Q: What is the target, and where is the site?

A: It is an acyl-CoA thioesterase from Bradymonadales, possibly just one domain. The site includes the Val97 to Val102 loop, strand residues such as Phe69, Asp72, Glu75, Glu81 and Arg95, and Ala3 and Ser4 near the N-terminus.

Q: The target sequence is MNASNPFSTTLRVRGYELDVFGHVNNAVYLNYFEHCRWEAFGQLGGDVRKSDAQMVVRKLSVEYMAAAFLFDEIEVSLWIERLGRTSATFGQSLRRVADGQVLATAEFVMVTIDASGRPVEVPQWLREQHQA

The starting antibody Fv is VH: QVQLQQSDAELVKPGASVKISCKASGYTSREDVFHWAKQKPEQGLEWIGYIILFNSNTKYNEKFKGKATLTADKSSSTAYMQLNSLTSEDSAVYFCKRNTKEHWGQGTTLTVSS VL: DIQMTQSPASLSVSVGETVTITCRASENVNGRVAWYQQKQGKSPQLLVYAASDLADGVPSRFSGSGSGTQYSLKINSLQSEDFGSYYCQHSYKLPQTFGGGTRLEIK

How are mutations judged?

A: Structures and outcomes alike come from prediction, with nothing measured in a lab. Each candidate is compared with the template, the best design so far. Numbering is sequential along each chain; residues marked heavy or light are the antibody's, and the rest are the target's.

Q: What about heavy Arg30 to Trp and light Gln96 to Val? The arginine salt-bridges Glu81 and hydrogen-bonds through backbone to Arg95; the glutamine bonds to Ala98's backbone.

A: Predicted affinity is far lower, and no reliable pose emerges. Neither replacement can supply the original side chain's polar interaction, which may explain it.

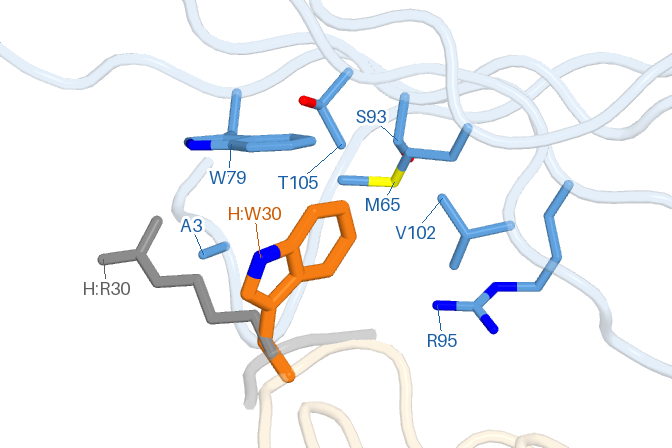
Heavy Arg30 to Trp (old side chain gray, new orange) is shown near target Trp79 and Arg95 (blue). The close-ups each come from a single predicted structure, whose polar contacts are dashed; the text goes by what most predictions agree on, which may be fewer bonds.

Q: Next come heavy Tyr50 to Phe, heavy Phe54 to Tyr, light Asn30 to Asp and light Ser91 to Arg. Heavy Tyr50 bonds to Val97's backbone and lies against Asp99 and Gly100, heavy Phe54 meets Ala3, and the light pair make only glancing contacts.

A: This candidate underperforms badly in silico, with no dependable pose. Phenylalanine lacks tyrosine's hydrogen-bonding hydroxyl, one possible cause among four mutations.

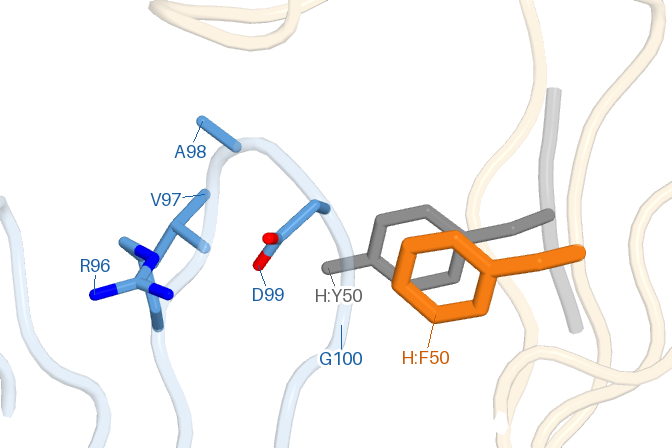
Heavy Tyr50 to Phe is shown with target Val97, Asp99 and Gly100.

Q: And light Asn30 to Phe, Arg32 to Lys, Ser91 to Thr and Leu94 to Gly? Light Arg32 meets Phe69 and salt-bridges Asp72, while light Leu94 covers Val97 and Ala98.

A: Predicted affinity decreases sharply, leaving the placement uncertain. Glycine removes a hydrophobic cover and lysine shortens the charge's reach; either could contribute.

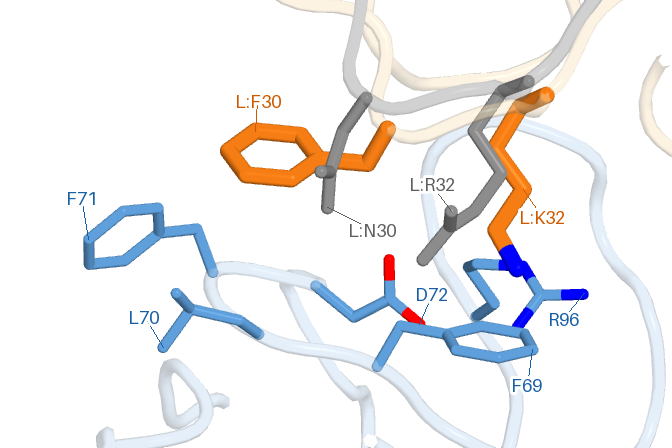
Light Arg32 to Lys and Asn30 to Phe are overlaid on the template's pose near target Phe69 and Asp72.

Q: How about heavy Glu31 to Asp, heavy Tyr50 to His, light Ser91 to Gly and light Tyr92 to Phe? Heavy Glu31 contacts Met65, Arg95 and Val102, heavy Tyr50 bonds to Val97, and light Tyr92 grazes Phe71 and Ala98.

A: Together they are expected to hurt greatly. Heavy Asp31 salt-bridges Arg95 and light Phe92 rests on Phe71, but heavy His50 loses the Val97 bond, and heavy Arg30 and Lys74 lose theirs to Arg95 and Ser4. Those losses plausibly outweigh the gains.

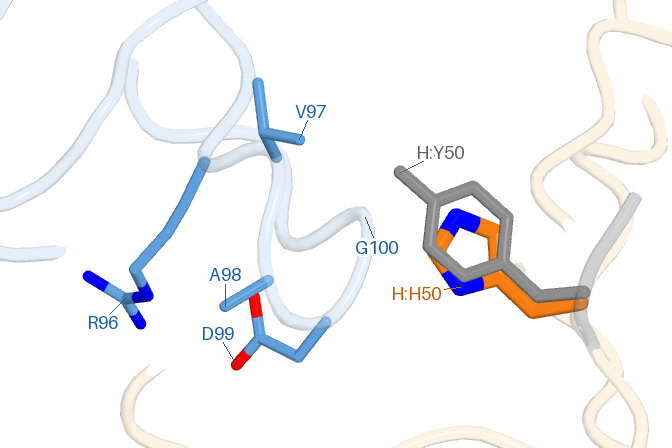
Heavy Tyr50 to His appears beside target Val97, Asp99 and Gly100.

Q: What happens with light Arg32 to Ser and Tyr92 to Glu? The arginine pairs with Asp72 but also sits near positively charged Arg96; the tyrosine skims Phe71.

A: Predicted affinity is much lower, without a trustworthy pose. Removing a positive charge and adding a negative one may suit the surface around Asp72 poorly.

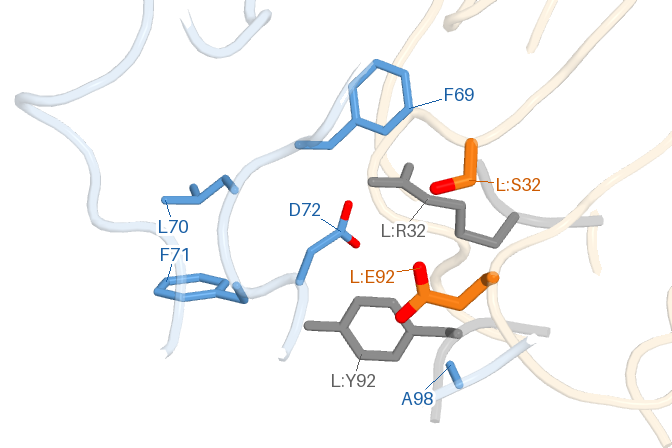
Light Arg32 to Ser and Tyr92 to Glu are drawn with target Phe71 and Asp72.

Q: Consider heavy Arg30 to Trp, heavy Asn99 to Tyr, light Asn30 to Phe and light Leu94 to Met. The arginine pairs with Glu81, the leucine covers Val97 and Ala98, and both asparagines just brush the target.

A: The candidate underperforms in silico. Heavy Trp30 reaches Val102 and Thr105, heavy Tyr99 meets Gln101, light Phe30 meets Phe71, and light Met94 keeps leucine's contacts. The added packing may not repay losing the Glu81 salt bridge and heavy Lys74's bond to Ser4.

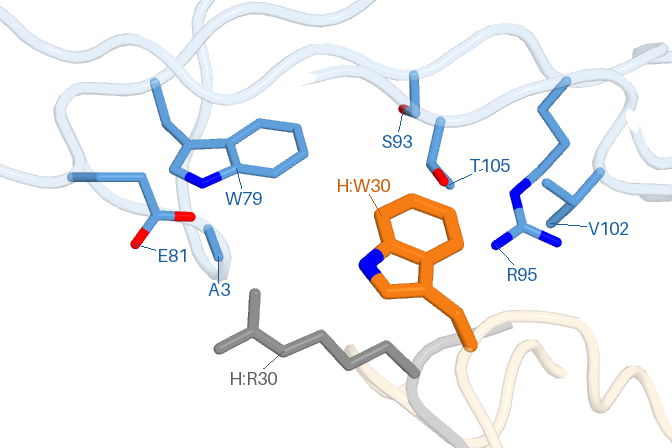
Heavy Arg30 to Trp is shown among target Glu81, Val102 and Thr105.

Q: What of light Ser91 to Glu and Tyr92 to Asp? The serine grazes Ala98 and Asp99, the tyrosine Phe71 and Ala98.

A: Predicted affinity decreases. Light Glu91 lands near Asp99, suggesting charge repulsion, and light Asp92 no longer reaches Phe71.

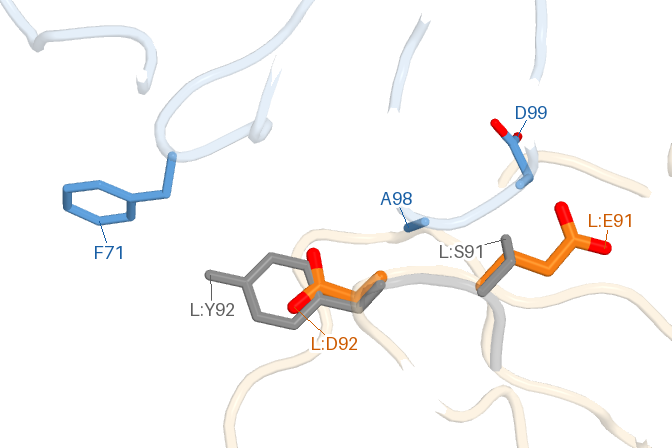
Light Ser91 to Glu and Tyr92 to Asp appear with target Phe71, Ala98 and Asp99.

Q: And heavy Ile52 to Thr, Phe54 to Trp and Asn55 to Asp, with light Gln96 to Tyr? The originals contact Arg95, Ala3, Ser4 and Ala98's backbone, respectively.

A: These are expected to hurt severely, and no pose is convincing. Bulkier rings might crowd the site, but four contacts change at once, obscuring the cause.

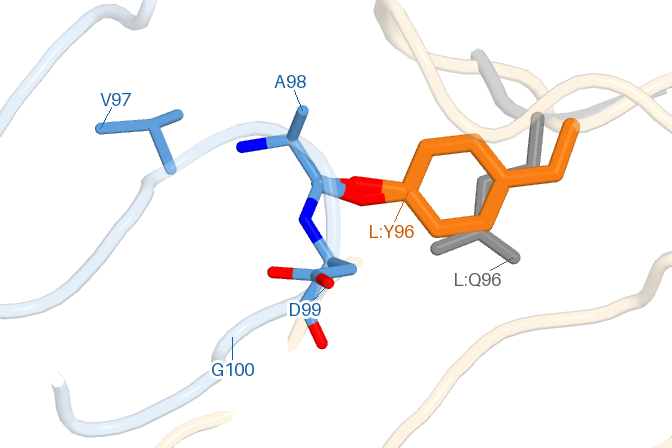
Light Gln96 to Tyr is drawn beside target Ala98 and Asp99.

Q: What about heavy Asn57 to Gly and Thr100 to Pro? The asparagine brushes Glu75, and the threonine has no lasting contact.

A: Predicted affinity increases, and this becomes the template. Neither new residue touches the target steadily, so contacts don't explain the gain. Glycine permits unusual turns and proline stiffens a backbone, so loop shape may matter.

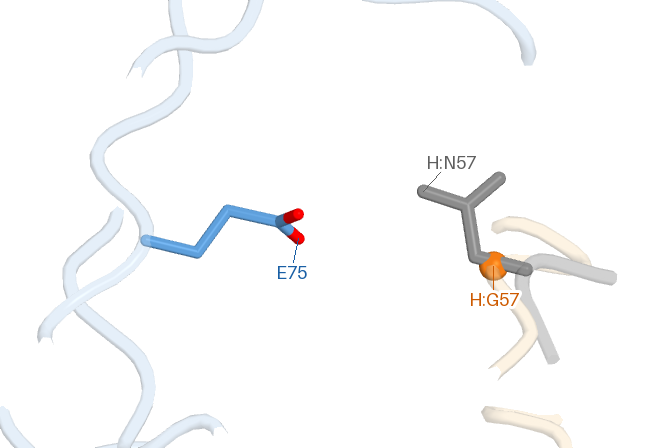
Heavy Asn57 to Gly is shown near target Glu75.

Q: How do heavy Val33 to Glu, heavy Ile52 to Ser, light Arg32 to Ile and light Gln96 to Asn fare? The heavy pair rest against Gly100 and Arg95. In this template the arginine sits near Arg96, and the glutamine bonds to Ala98.

A: Predicted affinity is far lower, with the pose unresolved. Relief from repulsion by Arg96 may count for little against lost hydrophobic packing and a shorter amide.

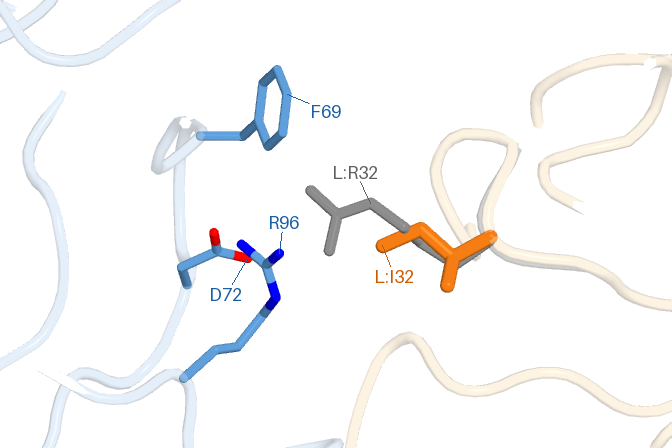
Light Arg32 to Ile is overlaid on the template's pose near target Asp72 and Arg96.

Q: Take heavy Tyr50 to Gln with light Arg32 to Tyr, Tyr92 to Asn and Leu94 to Tyr. Heavy Tyr50 and light Leu94 both hold Val97, light Arg32 neighbors Arg96, and light Tyr92 skims Phe71.

A: It underperforms by a wide margin in silico. The antibody shifts, and light Tyr32 and Tyr94 bond to Asp72 and Glu75. Heavy Gln50 only grazes Glu75, so a weakened grip on the loop is a likely cost.

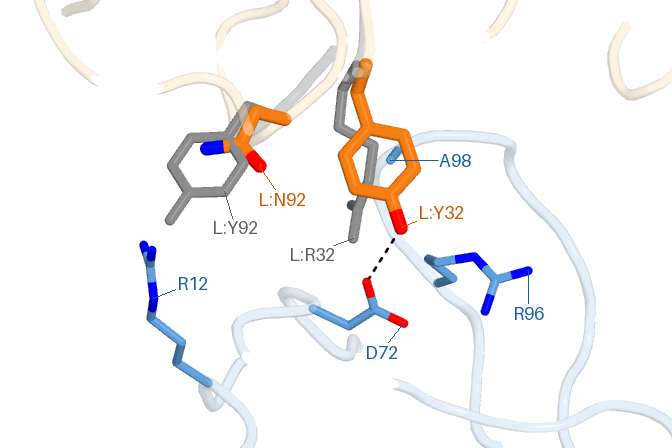
Light Arg32 to Tyr and Tyr92 to Asn appear near target Asp72 and Ala98, with the template overlaid on the new pose.

Q: And heavy Phe34 to Tyr with light Asn30 to Tyr? The phenylalanine has no stable contact, and the asparagine brushes Leu70.

A: Predicted affinity is essentially unchanged, so the template stays. Heavy Tyr34 remains out of contact, while light Tyr30 rests on Phe71, apparently adding little.

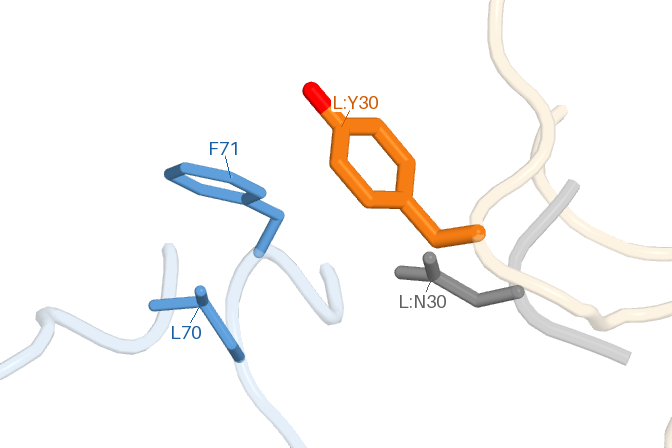
Light Asn30 to Tyr is shown with target Leu70 and Phe71.

Q: What about heavy Arg30 to Leu, Tyr50 to Asp, Ile52 to Ala and Lys59 to Arg? The arginine and isoleucine contact Arg95, the tyrosine bonds to Val97, and the lysine salt-bridges Glu75.

A: Predicted affinity decreases steeply. In a shifted pose, heavy Asp50 salt-bridges Arg95, but heavy Arg59, while bonding to Val97, brings its own positive charge near Arg95. Heavy Leu30 and light Leu94 lose contact. The new bonds probably cannot replace the lost packing.

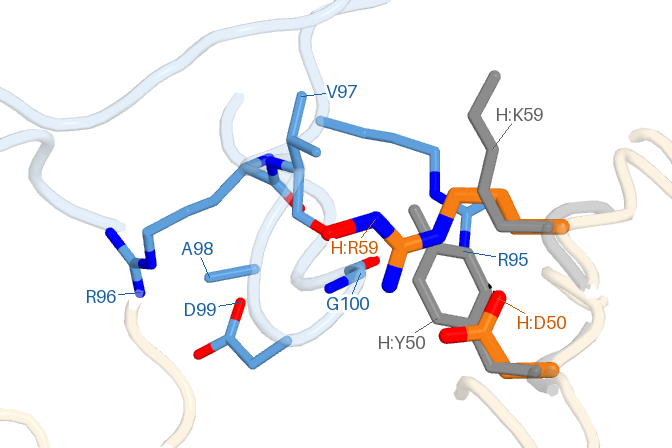
Heavy Lys59 to Arg and Tyr50 to Asp appear near target Arg95 and Val97, with the template overlaid on the new pose.

Q: Next are heavy Val33 to Ala, Phe54 to Leu and Lys101 to Tyr, with light Ala55 to Gly. The valine rests on Gly100, the phenylalanine grazes Ala3 and Ser4, and the others make no steady contact.

A: This candidate outperforms the template in silico and replaces it. Heavy Leu54 sits against Ala3 and forms a backbone bond with Ser4, heavy Tyr101 skims Asp99 and Gln101, and heavy Glu31 gains a salt bridge and backbone bond with Arg95. Heavy Arg30's Arg95 bond and heavy Lys59's salt bridge go. Smaller side chains may allow closer seating, though no single mutation can be credited.

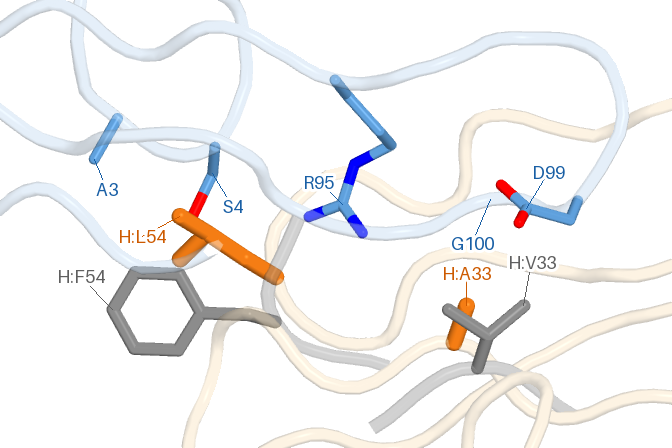
Heavy Val33 to Ala and Phe54 to Leu are drawn with target Ala3, Ser4, Arg95 and Gly100.

Q: How about heavy Tyr50 to Leu, heavy Leu54 to Asn, light Ser91 to Val and light Tyr92 to Leu? The heavy pair bond to Val97 and Ser4; the light pair brush Ala98.

A: They are expected to hurt considerably, and no credible pose remains. As with every heavy Tyr50 replacement so far, losing its hydroxyl is a plausible contributor.

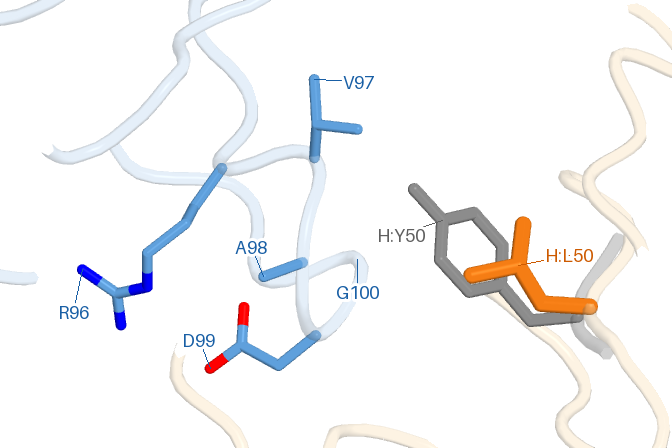
Heavy Tyr50 to Leu is overlaid on the template's pose beside target Val97 and Asp99.

Q: And heavy Ala33 to Ser, Leu54 to Ile and Asn55 to Trp, with light Tyr92 to Pro? The alanine grazes Arg95 and Gly100, the leucine and asparagine contact Ser4, and the tyrosine skims Phe71.

A: Predicted affinity is much lower. Heavy Trp55 spreads over Ser4, Pro6 and Glu75, but heavy Ile54 loses the Ser4 bond and light Pro92 leaves Phe71. Proline may also distort its loop.

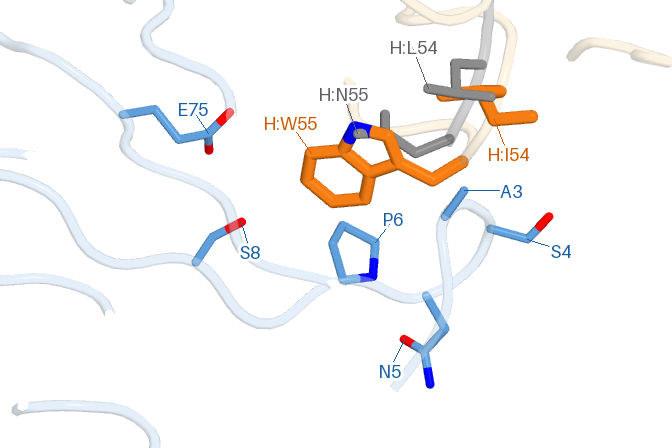
Heavy Asn55 to Trp and Leu54 to Ile appear with target Ala3, Ser4, Pro6 and Glu75.

Q: What of heavy Phe34 to Tyr, Asn55 to His and Tyr101 to His, with light Gly55 to Ala? The asparagine meets Ser4, the tyrosine brushes Asp99 and Gln101, and the others lack steady contacts.

A: The candidate underperforms in silico. Heavy His55 adds Pro6 and heavy Asn99 bonds to the target loop, but heavy His101 loses contact and heavy Pro100 leaves Asp99. Looser packing there may be responsible.

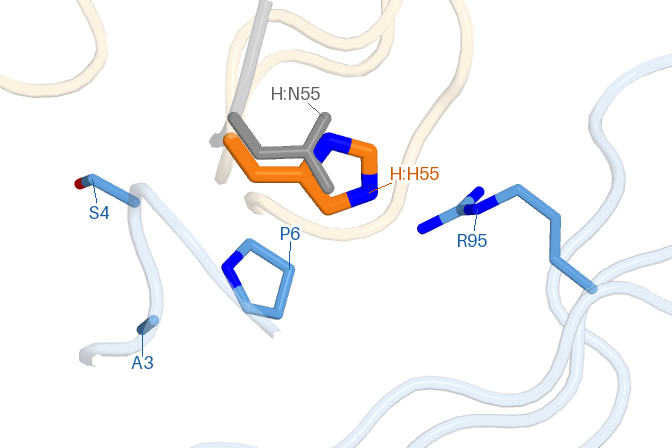
Heavy Asn55 to His is shown with target Ser4 and Pro6.

Q: Which design is best overall?

A: It carries heavy Ala33, Leu54, Gly57, Pro100 and Tyr101 with light Gly55. Its predicted affinity is higher than the starting antibody's, and its interface is confidently modelled.

Its sequence is VH: QVQLQQSDAELVKPGASVKISCKASGYTSREDAFHWAKQKPEQGLEWIGYIILLNSGTKYNEKFKGKATLTADKSSSTAYMQLNSLTSEDSAVYFCKRNPYEHWGQGTTLTVSS VL: DIQMTQSPASLSVSVGETVTITCRASENVNGRVAWYQQKQGKSPQLLVYAASDLGDGVPSRFSGSGSGTQYSLKINSLQSEDFGSYYCQHSYKLPQTFGGGTRLEIK

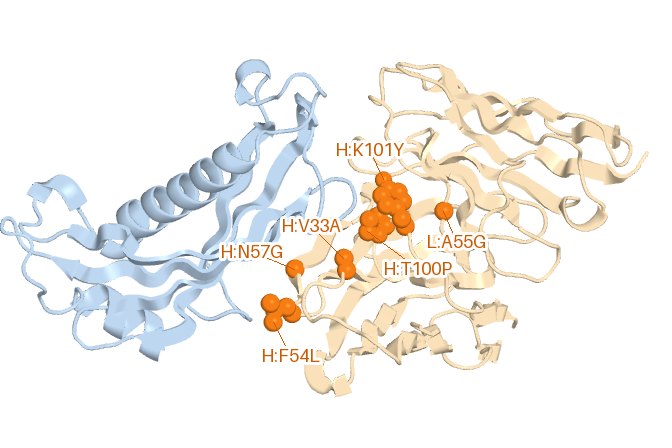
The final complex shows the target in pale blue, the antibody in pale orange and the mutated side chains as orange spheres.

Q: What does this target want from a binder?

A: The predictions favor gripping the Val97 to Gly100 loop with backbone-directed hydrogen bonds from heavy Tyr50, heavy His35 and light Gln96, plus packing from light Leu94 and heavy Pro100. Around it they favor complementary charges: heavy Arg30 for Glu81, heavy Glu31 for Arg95, and light Arg32 for Asp72. Aliphatic heavy Ile52 and Leu54 suit Arg95 and Ala3, while polar heavy Asn55 and Lys74 meet Ser4.

They disfavor replacing heavy Tyr50, placing acid near Asp99, and trading polar bonds for bulk. Since mutations always come in groups, each individual preference remains an inference.